# An antibody Fv against a Xanthobacter carboxymuconolactone decarboxylase family protein

This site asks a binder to cover nonpolar surface while accommodating the charges scattered through it. The target, a carboxymuconolactone decarboxylase family protein from Xanthobacter, presents a mostly helical face where leucine, alanine and tryptophan lie among glutamates and arginines. Covering the first group is usually favorable, but stripping water from the second has a cost.

Target sequence: MGKAVSRSDPFNAPIQKMLAEHIWEDVWSRSELSPKLRSIVVIAFLIALDKPEELALHLRAALGNGCSVEELREVMIQAIAYCGAPTALAAIRVSNSVLRSEIVAMREQG

Starting antibody Fv: VH: QVQLVQSGAEVKKPGSSVKVSCKASGGSSKSALLVFSWVRQAPGQGLEWMGGINANNGKTNYAQKFQGRVTITADESTSTAYMELSSLRSEDTAVYYCARLRFPFYMAVWGQGTTVTVSS VL: DIQMTQSPSSVSTSVGDRVTITCRASQDINMFLAWYQQKPGKAPKLLIYDAKKLESGVPSRFSGSGSGTDFTLTISTLQPEDFATYYCQQDYNFIYTFGGGTKVDIK

Here is the predicted structure of the unmutated complex.
């Protein structure tokens, strides 16, 4: 089950609207922590909670919020120490899938 | 909740420039400018992404077709984004949309469109 | 820039029919594909994001499938309001290219 139940569903639609309009946008618009730092925090949570589908989404979003592929690699390295190797390796597999072109570019630089 | 309202229609001569504005209002208007795009559509044609800006770091990305002719900026104090297209030609006649395209935690939002007509 | 090739360019069909539209990316874009509906004189409306996820308020007769380079939008039972032009769009690399569009017309 990886698909959100959306619209016209009277149970889920109000919940999704509350999340999108009042929780997510309100949190991400706060200026005290930059969107870049918020992306790193969210990625750390998603690694620790073993949420690969959400992690894939936020790895690409993190590039858009100003994270480098090198910084995301460092988050994975830190996760080995604090989440354990199996959890971190699952996150690294997700990274290899959704950051492929950036990882290829790293190898070509050096 | 967030709404994007664009400036009005423009008629321009070939060789001139046009600057279209897009003001975010309502809701969390700052979030509308975080990942922001300009998309155009010539009469009878498909959608064409022109470029975008991330207001957090000021980084812009442009489609290769428009590199060198388009400039996208944002003014956080007024919650307004701008797109300027220079060296206009008749084939630049189109409706120009501003949009926040889908991004994690941000619902997609589109402006109403601005018609730009380039004629001699 | 990543090229998005959409097919067919048009389809003539009837209410109640199943409609399938395909989109091919010039490189692997994982799941980072969106589908839009556009009616004449209106801004595009997002239907599906992340290849398979329905946007809030979109009828369940719309579904998306695929990953990598090949993607499909399906309308299971076409309704009168579904006659429109549909676009795929990749959001993998921050150069957000659109497919050429598929016009769904009444037969």
């Amino acid at each position: 089950m990886g698909k959100a139940v959306s619209r016209s569903d009277p149970f889920n639609a109000p919940i999704q609207k509350m999340l999108a309009e009042h929780i997510w946008e309100d949190v991400w618009s706060r200026s005290e922590l930059s969107p870049k730092l918020r992306s790193i925090v969210v990625i750390a949570f998603l690694i620790a909670l073993d949420k690969p589908e959400e992690l894939a989404l936020h790895l690409r979003a993190a590039l858009g919020n100003g994270c480098s592929v090198e910084e995301l690699r460092e988050v994975m390295i830190q996760a080995i120490a604090y989440c354990g190797a199996p959890t971190a390796l699952a996150a690294i597999r997700v990274s290899n899938s959704v950051l492929r072109s950036e990882i290829v570019a790293m190898r070509e630089q050096g | 909740q967030v709404q994007l309202v664009q400036s009005g229609a423009e008629v321009k001569k070939p060789g001139s420039s046009v600057k279209v504005s897009c003001k975010a209002s309502g809701g969390s208007s700052k979030s509308a400018l975080l990942v922001f795009s300009w998309v155009r559509q010539a009469p009878g044609q498909g959608l064409e992404w022109m470029g975008g800006i991330n207001a957090n770091n000021g980084k812009t990305n442009y489609a290769q077709k428009f590199q060198g002719r388009v400039t996208i900026t944002a003014d956080e104090s007024t919650s307004t984004a701008y797109m300027e297209l220079s060296s206009l030609r008749s084939e630049d006649t189109a409706v120009y949309y501003c949009a926040r395209l889908r991004f994690p935690f941000y619902m997609a939002v589109w402006g109403q469109g601005t018609t730009v007509t380039v004629s001699s | 820039d990543i090229q998005m090739t959409q097919s067919p360019s048009s389809v003539s069909t009837s209410v109640g029919d199943r409609v399938t539209i395909t989109c091919r990316a010039s490189q692997d874009i994982n799941m980072f594909l969106a589908w839009y509906q556009q009616k004449p004189g209106k801004a595009p409306k997002l239907l599906i994001y992340d290849a398979k996820k329905l946007e809030s308020g979109v009828p369940s007769r719309f579904s998306g499938s695929g990953s990598g380079t090949d993607f499909t939008l399906t309308i299971s039972t076409l309704q009168p309001e579904d006659f429109a032009t549909y676009y795929c769009q990749q959001d993998y690399n921050f150069i957000y290219t659109f497919g050429g569009g598929t016009k769904v017309d009444i037969k």

All structures and outcomes here are computed predictions, and experiments might show otherwise. Numbering runs sequentially along each chain and follows no antibody scheme. Antibody residues are marked heavy or light, and numbered residues without either label belong to the target.

## The light-chain loops and heavy CDR-H3

The first candidate carries light Asp50Tyr, in CDR-L2, and the modelled interface improves. The aspartate only grazes target Leu57, whereas the tyrosine lies against Glu53, Ala56 and Leu57. The pose shifts, and light Lys52 and light Lys53 gain salt bridges to target Glu53. The swap probably helps both by covering nonpolar surface and by removing a negative charge near a glutamate. This becomes the working design.

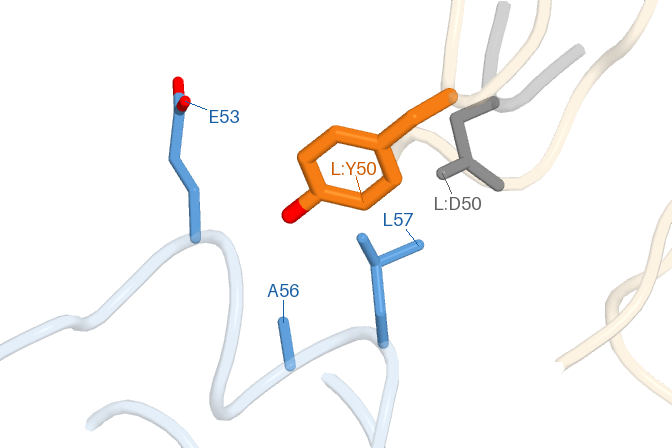
Light Asp50Tyr beside target Glu53, Ala56 and Leu57, with the old side chain gray, the new one orange and target residues blue. Here and below, any dashes link polar atoms that lie close in one sampled model; a bond that most other predictions lack is treated as absent in the text.

Heavy Arg100Pro/light Phe94Leu ranks far worse. In the working design, the CDR-H3 arginine forms a salt bridge with target Glu25, and the CDR-L3 phenylalanine rests on Leu63 and Gly64. The candidate cannot be placed reliably on the target, so its contacts are unknown. Proline removes a charge and constrains the backbone, while leucine offers less flat surface, and either could be responsible. Neither is kept.

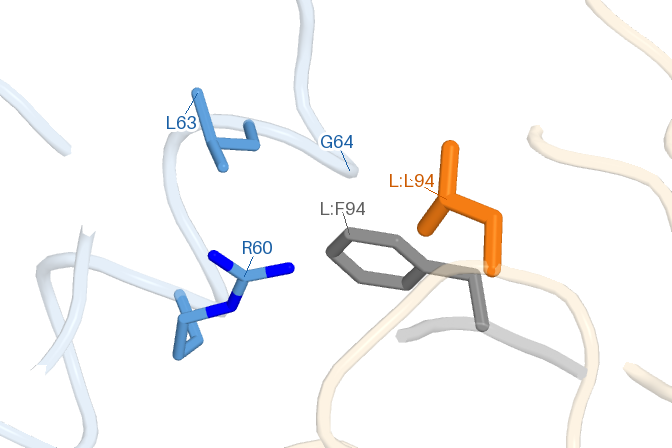
Light Phe94Leu with target Arg60, Leu63 and Gly64.

With light Lys53Glu/Leu54Tyr, in CDR-L2, predicted affinity decreases. The lysine pairs with target Glu53 and Glu54, and its replacement puts a negative charge close to Glu53. The tyrosine reaches Ser6 and Arg7, where the leucine has no lasting contact, and CDR-H3 gains some packing. The charge reversal seems to outweigh those additions, and the pair is dropped.

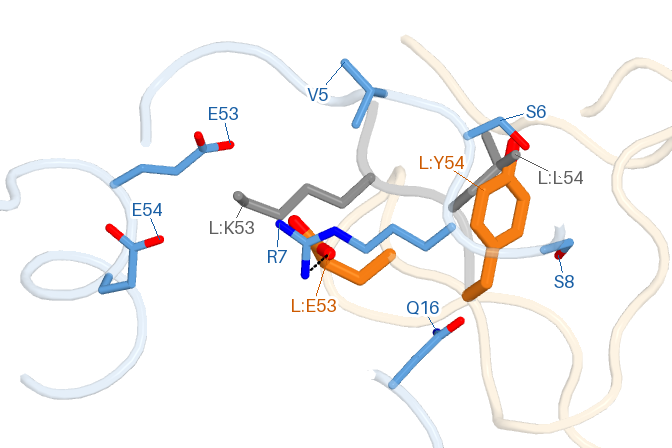
Light Lys53Glu/Leu54Tyr with target Ser6, Arg7, Glu53 and Glu54.

## The patch between target Leu57, Arg60 and Val98

Light Phe32Val/Tyr50Lys is predicted to diminish binding sharply. Light Phe32, in CDR-L1, sits against target Leu57, Arg60 and Val98, and light Tyr50 covers the adjoining stretch of helix. With both rings gone, no dependable pose emerges. Uncovering the surface around Leu57 is a plausible cause, though the swaps cannot be separated, and both rings stay.

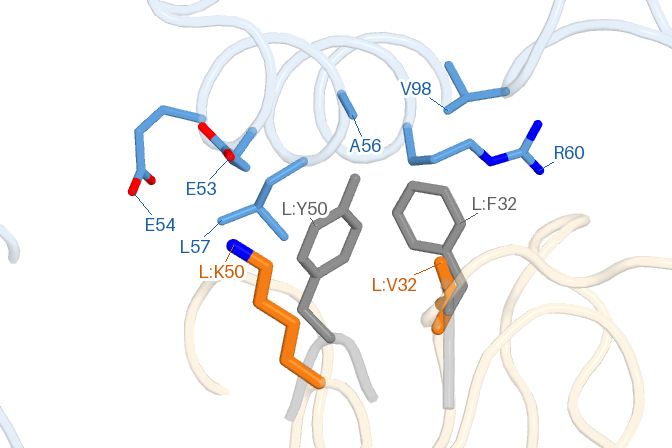
Light Phe32Val/Tyr50Lys with target Glu53, Ala56, Leu57, Arg60 and Val98.

Light Phe32Tyr, on its own, ranks worse. The ring still meets target Arg60 and Val98, and its hydroxyl hydrogen-bonds to the backbone of Ala56, but the packing against Leu57 is lost. A hydroxyl gives up water to enter an interface, and here the new bond apparently fails to repay that cost and the lost packing. Phenylalanine is retained.

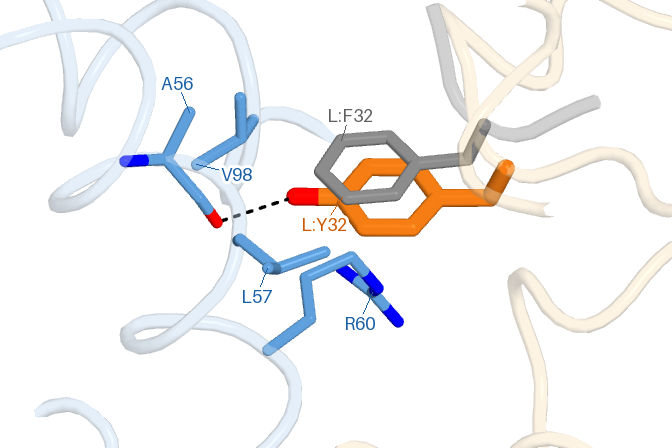
Light Phe32Tyr among target Ala56, Leu57, Arg60 and Val98.

Under light Phe32Trp/Lys53His, the modelled interface deteriorates severely. The swaps replace both the ring on target Leu57, Arg60 and Val98 and the lysine that bridges Glu53 and Glu54, and the resulting pose is too uncertain to read. Tryptophan may be too bulky, and a mostly neutral histidine is a poor substitute for lysine's charge. The working design is unchanged.

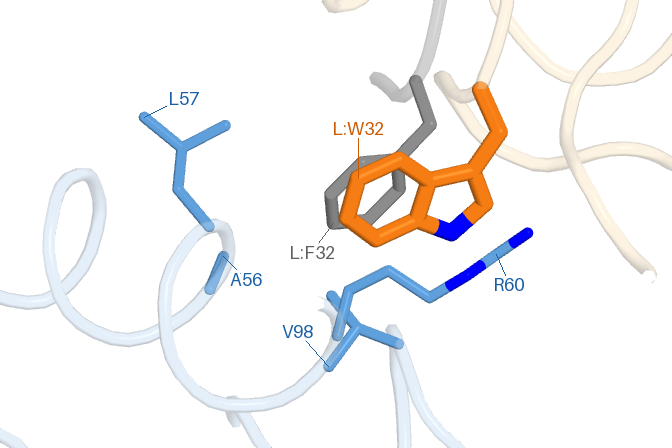
Light Phe32Trp among target Ala56, Leu57, Arg60 and Val98.

## Around target Gly64, Arg60 and Ser97

Heavy Asn54Glu, in CDR-H2, lowers predicted affinity. The asparagine hydrogen-bonds to the backbone of target Gly64, while the glutamate hardly reaches that residue. An amide can donate a hydrogen bond to a backbone carbonyl and a carboxylate cannot, which likely explains the result. Light Lys53 gains packing on target Glu53, but the swap is discarded.

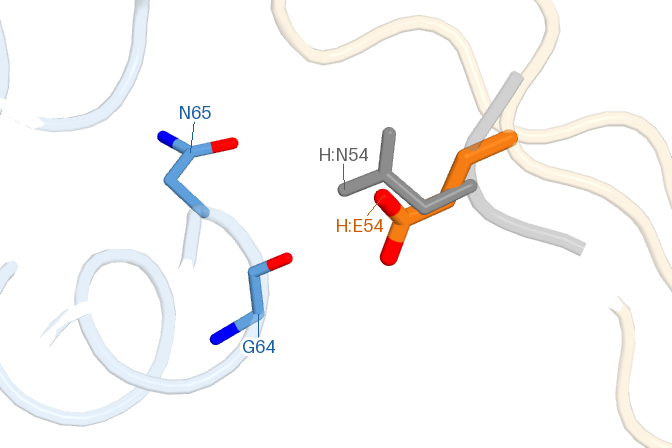
Heavy Asn54Glu next to target Gly64 and Asn65.

Light Tyr50Asp/Tyr92Arg ranks far worse and is set aside. The first swap undoes the earlier gain over target Glu53, Ala56 and Leu57. The second removes a CDR-L3 tyrosine that lies on Arg60, bonds to it through the backbone and also hydrogen-bonds to Ser101. No trustworthy pose is found. The returning aspartate probably contributes, but the arginine's share is unknown.

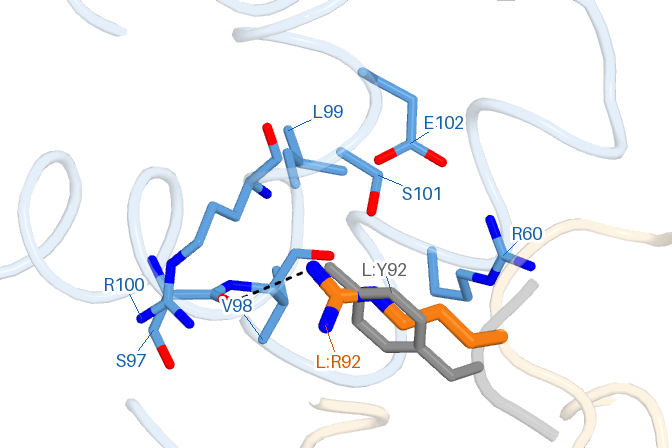
Light Tyr92Arg with target Arg60 and the stretch from Ser97 to Glu102.

The modelled interface deteriorates with heavy Ser31His/light Tyr92Glu. In CDR-H1, serine and histidine alike only skim the target near Ser29. The glutamate keeps the backbone hydrogen bond to Arg60 but loses the tyrosine's packing there and its bond to Ser101, and it forms no salt bridge in return. Some contacts appear elsewhere, while heavy Phe103 leaves target Trp28 and light Phe32 leaves Leu57. An acid placed near an arginine does not necessarily pair with it. Neither swap is carried forward.

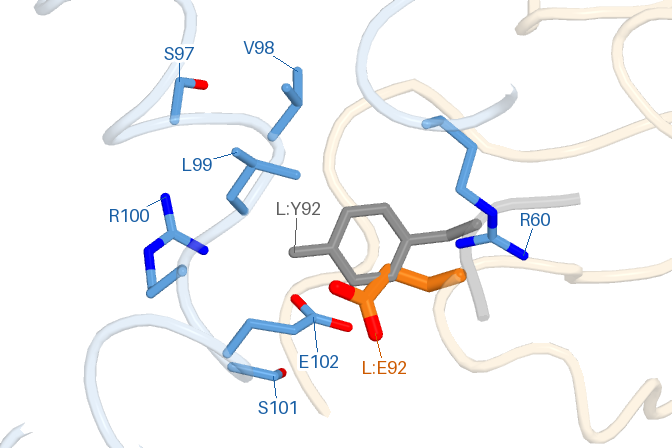
Light Tyr92Glu with target Arg60 and the stretch from Ser97 to Glu102.

Heavy Pro104Asp/light Asn30Tyr is predicted to boost binding. In CDR-H3, the proline's packing on target Leu57 gives way to a hydrogen bond from the aspartate's backbone to Arg60. In CDR-L1, the asparagine's hydrogen bond to Ser97 is exchanged for a ring lying across Ser97 and Val98.

The neighbors rearrange too. Heavy Phe105 reaches target Asn65, heavy Tyr106 takes up Leu57, and the backbone of light Asp91 bonds to Arg60, while light Tyr92 loses its hold on Arg60 and heavy Phe103 leaves Ala61. The gain could come from the new ring, from a loop freed of its proline, or from both. The pair enters the working design.

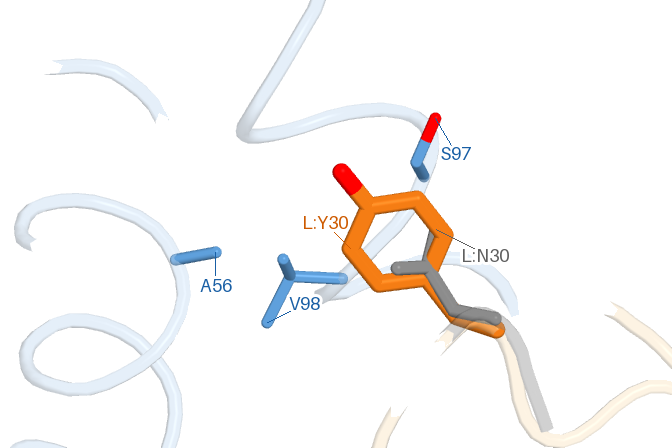
Light Asn30Tyr with target Ala56, Ser97 and Val98.

Light Tyr92Arg, now alone, leaves predicted affinity about the same. In this working design the tyrosine only brushes target Arg60 and the region from Ser97 to Ser101, and the arginine is similarly loose. There seems to be little side-chain contact left to lose, which need not hold for the earlier design. The swap is not adopted.

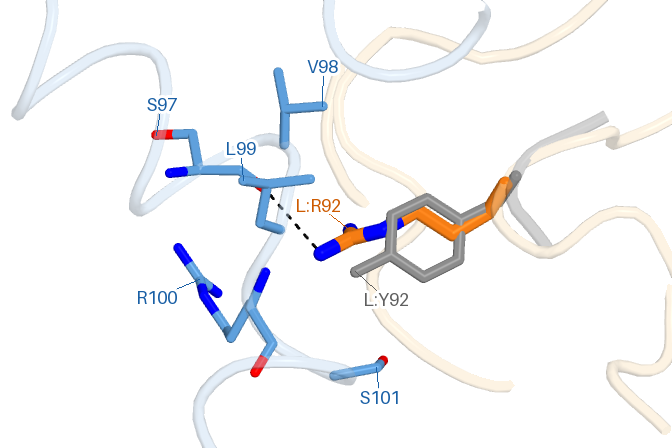
Light Tyr92Arg alongside target Ser97, Val98, Leu99, Arg100 and Ser101.

## CDR-H1 and the rim of the site

Heavy Leu33Asn/light Asp91Asn ranks level with the working design, which stays as it is. The CDR-H1 position makes only glancing contact with target Trp28 in either form. In CDR-L3, the asparagine gives up the aspartate's salt bridge, packing and backbone hydrogen bond with Arg60. However, the backbone of light Tyr92 regains Arg60, and light Tyr50 bonds to the backbone of target Glu53. Such exchanges may be why a salt bridge can vanish at no apparent cost.

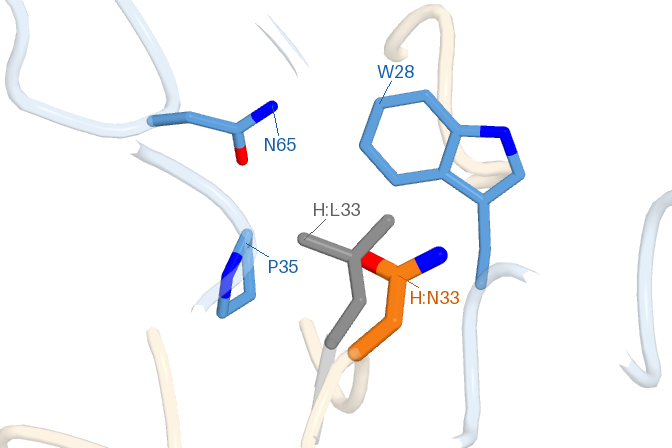
Heavy Leu33Asn with target Trp28, Pro35 and Asn65.

With light Ser56Ala, in CDR-L2, the modelled interface holds steady. The serine rests against target Gln16, and the alanine scarcely meets it. This peripheral contact appears to be worth little, and serine remains.

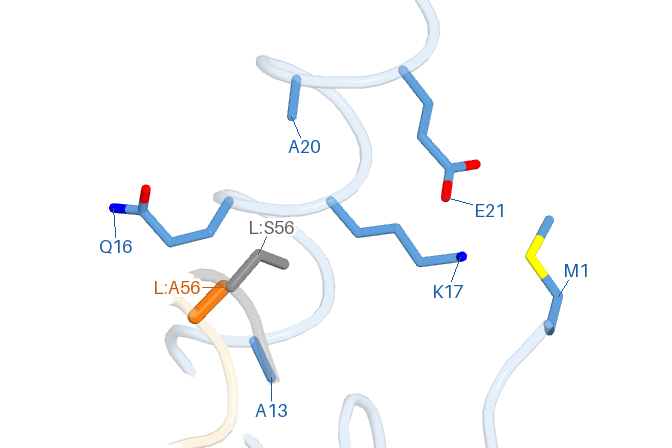
Light Ser56Ala near target Ala13, Gln16, Lys17 and Glu21.

Heavy Ser28Pro/Ala108Ile makes no appreciable difference to predicted affinity. The CDR-H1 contact moves from target Glu25 with serine to Ser29 with proline, and in CDR-H3 neither alanine nor isoleucine engages the target consistently. It looks like an even trade at the edge, and neither swap is kept.

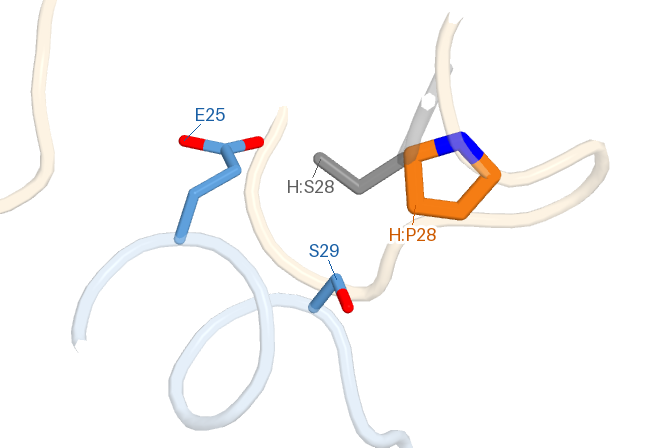
Heavy Ser28Pro with target Glu25 and Ser29.

## CDR-H3 and the light-chain loops along target Arg60 to Asn65

Predicted affinity increases with heavy Phe105Tyr/light Asp91Asn. The CDR-H3 tyrosine preserves the phenylalanine's packing on target Ala61, Gly64 and Asn65, and adds hydrogen bonds to the backbone of Gly64 and Asn65 and to the Asn65 side chain. The light-chain asparagine again lets go of Arg60.

Elsewhere, heavy Arg100 and heavy Arg102 settle against target Trp24, and the backbone of heavy Gln1 bonds to Glu25. Salt bridges are lost between heavy Arg100 and target Glu25 and between light Asp28 and target Arg100, as is the backbone bond from heavy Asp104 to Arg60. Since light Asp91Asn brings no gain in its earlier pairing, the hydroxyl is the likelier contributor, though it is not tested alone. Both swaps join the working design.

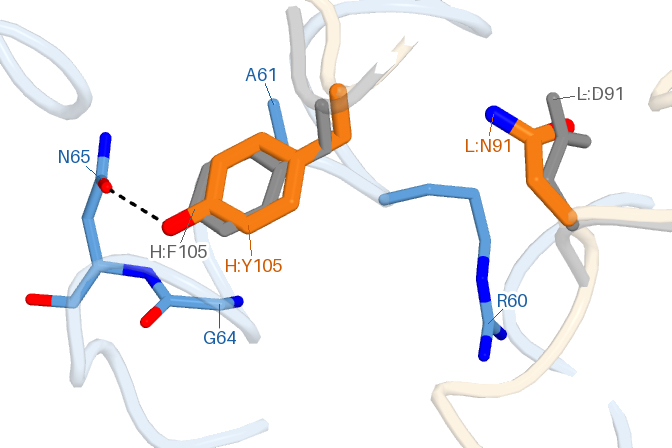
Heavy Phe105Tyr/light Asp91Asn with target Arg60, Ala61, Gly64 and Asn65.

Light Tyr92Phe ranks about the same. Both rings lie on target Arg60 and both residues bond to it through the backbone, so this hydroxyl appears dispensable. A few contacts lapse elsewhere, including heavy Tyr106 on Leu57, without an evident penalty. The working design keeps tyrosine.

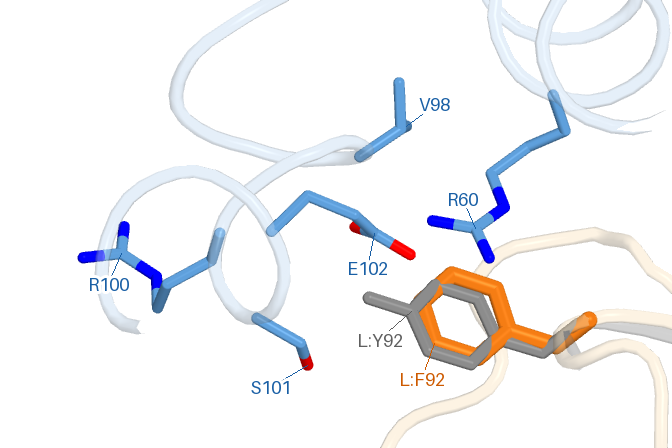
Light Tyr92Phe with target Arg60, Val98 and Ser101.

Light Tyr30His/Tyr92Phe is predicted to leave binding essentially unchanged. The histidine retains the tyrosine's hydrogen bond to the backbone of target Ser97, adds a bond to its side chain, and packs against Val98 in place of Ser97. The phenylalanine holds Arg60 as before. A smaller polar ring seems adequate at light position 30, but the pair is not taken forward.

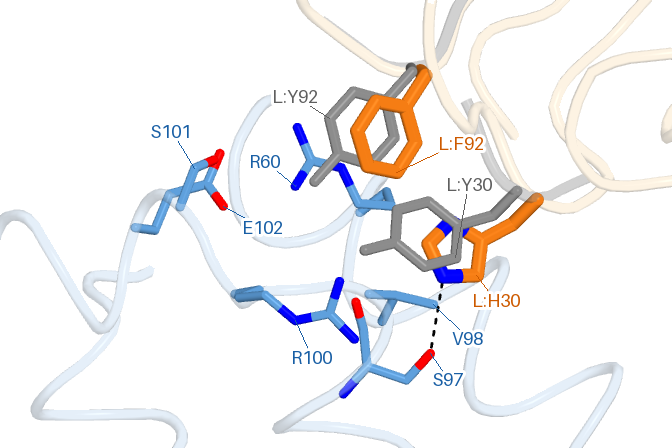
Light Tyr30His/Tyr92Phe with target Arg60, Ser97, Val98 and Ser101.

With heavy Tyr105Phe/light Tyr30His, the modelled interface deteriorates. The phenylalanine still covers target Ala61, Gly64 and Asn65 but makes none of the tyrosine's hydrogen bonds, and heavy Arg100 comes off Trp24. The histidine bonds to Ser97 and lies against Ser97 and Val98. Because that histidine is tolerated in the preceding candidate, the missing heavy-chain hydroxyl is the more probable cause. The working design stands.

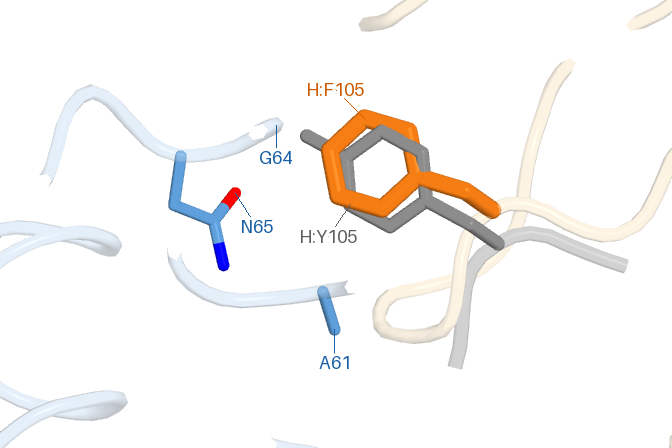
Heavy Tyr105Phe with target Ala61, Gly64 and Asn65.

## The interface as a whole

The best design carries heavy Pro104Asp/Phe105Tyr and light Asn30Tyr/Asp50Tyr/Asp91Asn. It ranks far better than the starting Fv, and its interface is predicted with confidence.

Its sequence: VH: QVQLVQSGAEVKKPGSSVKVSCKASGGSSKSALLVFSWVRQAPGQGLEWMGGINANNGKTNYAQKFQGRVTITADESTSTAYMELSSLRSEDTAVYYCARLRFDYYMAVWGQGTTVTVSS VL: DIQMTQSPSSVSTSVGDRVTITCRASQDIYMFLAWYQQKPGKAPKLLIYYAKKLESGVPSRFSGSGSGTDFTLTISTLQPEDFATYYCQQNYNFIYTFGGGTKVDIK

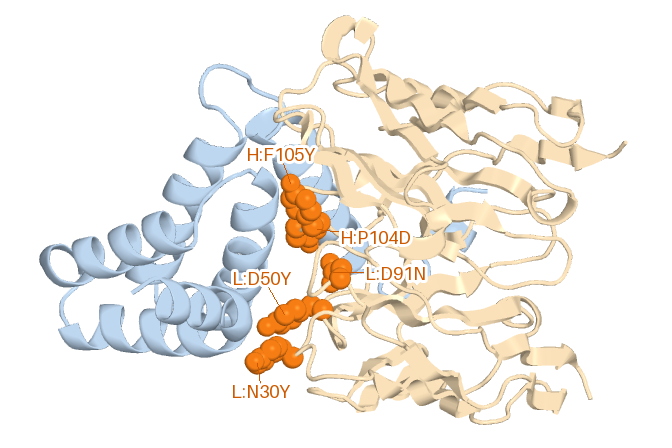
The whole final complex, with the target pale blue, the binder pale orange and the side chains that differ from the start as orange spheres.

The predictions favor aromatic cover along the target helix from Glu53 to Asn65. That means tyrosine at light position 50, over Ala56 and Leu57, and phenylalanine at light position 32, against Arg60 and Val98. At the Gly64 end they favor hydrogen-bond donors that can reach the target backbone, namely heavy Asn54 and, by inference from paired swaps, heavy Tyr105. At the acidic end they favor positive charge, supplied by light Lys52 and light Lys53.

Heavy Phe103, against target Ile23, Trp24, Trp28 and His58, and light Phe94, on Leu63 and Gly64, extend the modelled packing, although no candidate isolates their worth. Light position 92 accepts tyrosine or phenylalanine, light position 30 appears to accept tyrosine or histidine, and the swaps tried at heavy positions 28, 33 and 108 and light position 56 seem to matter little.

The predictions argue against acidic side chains facing target Glu53 and Glu54 or the Gly64 backbone, against replacing light Phe32, and against giving up several established contacts at once. They appear to reward an added hydroxyl where it finds partners while its ring keeps the packing it already has.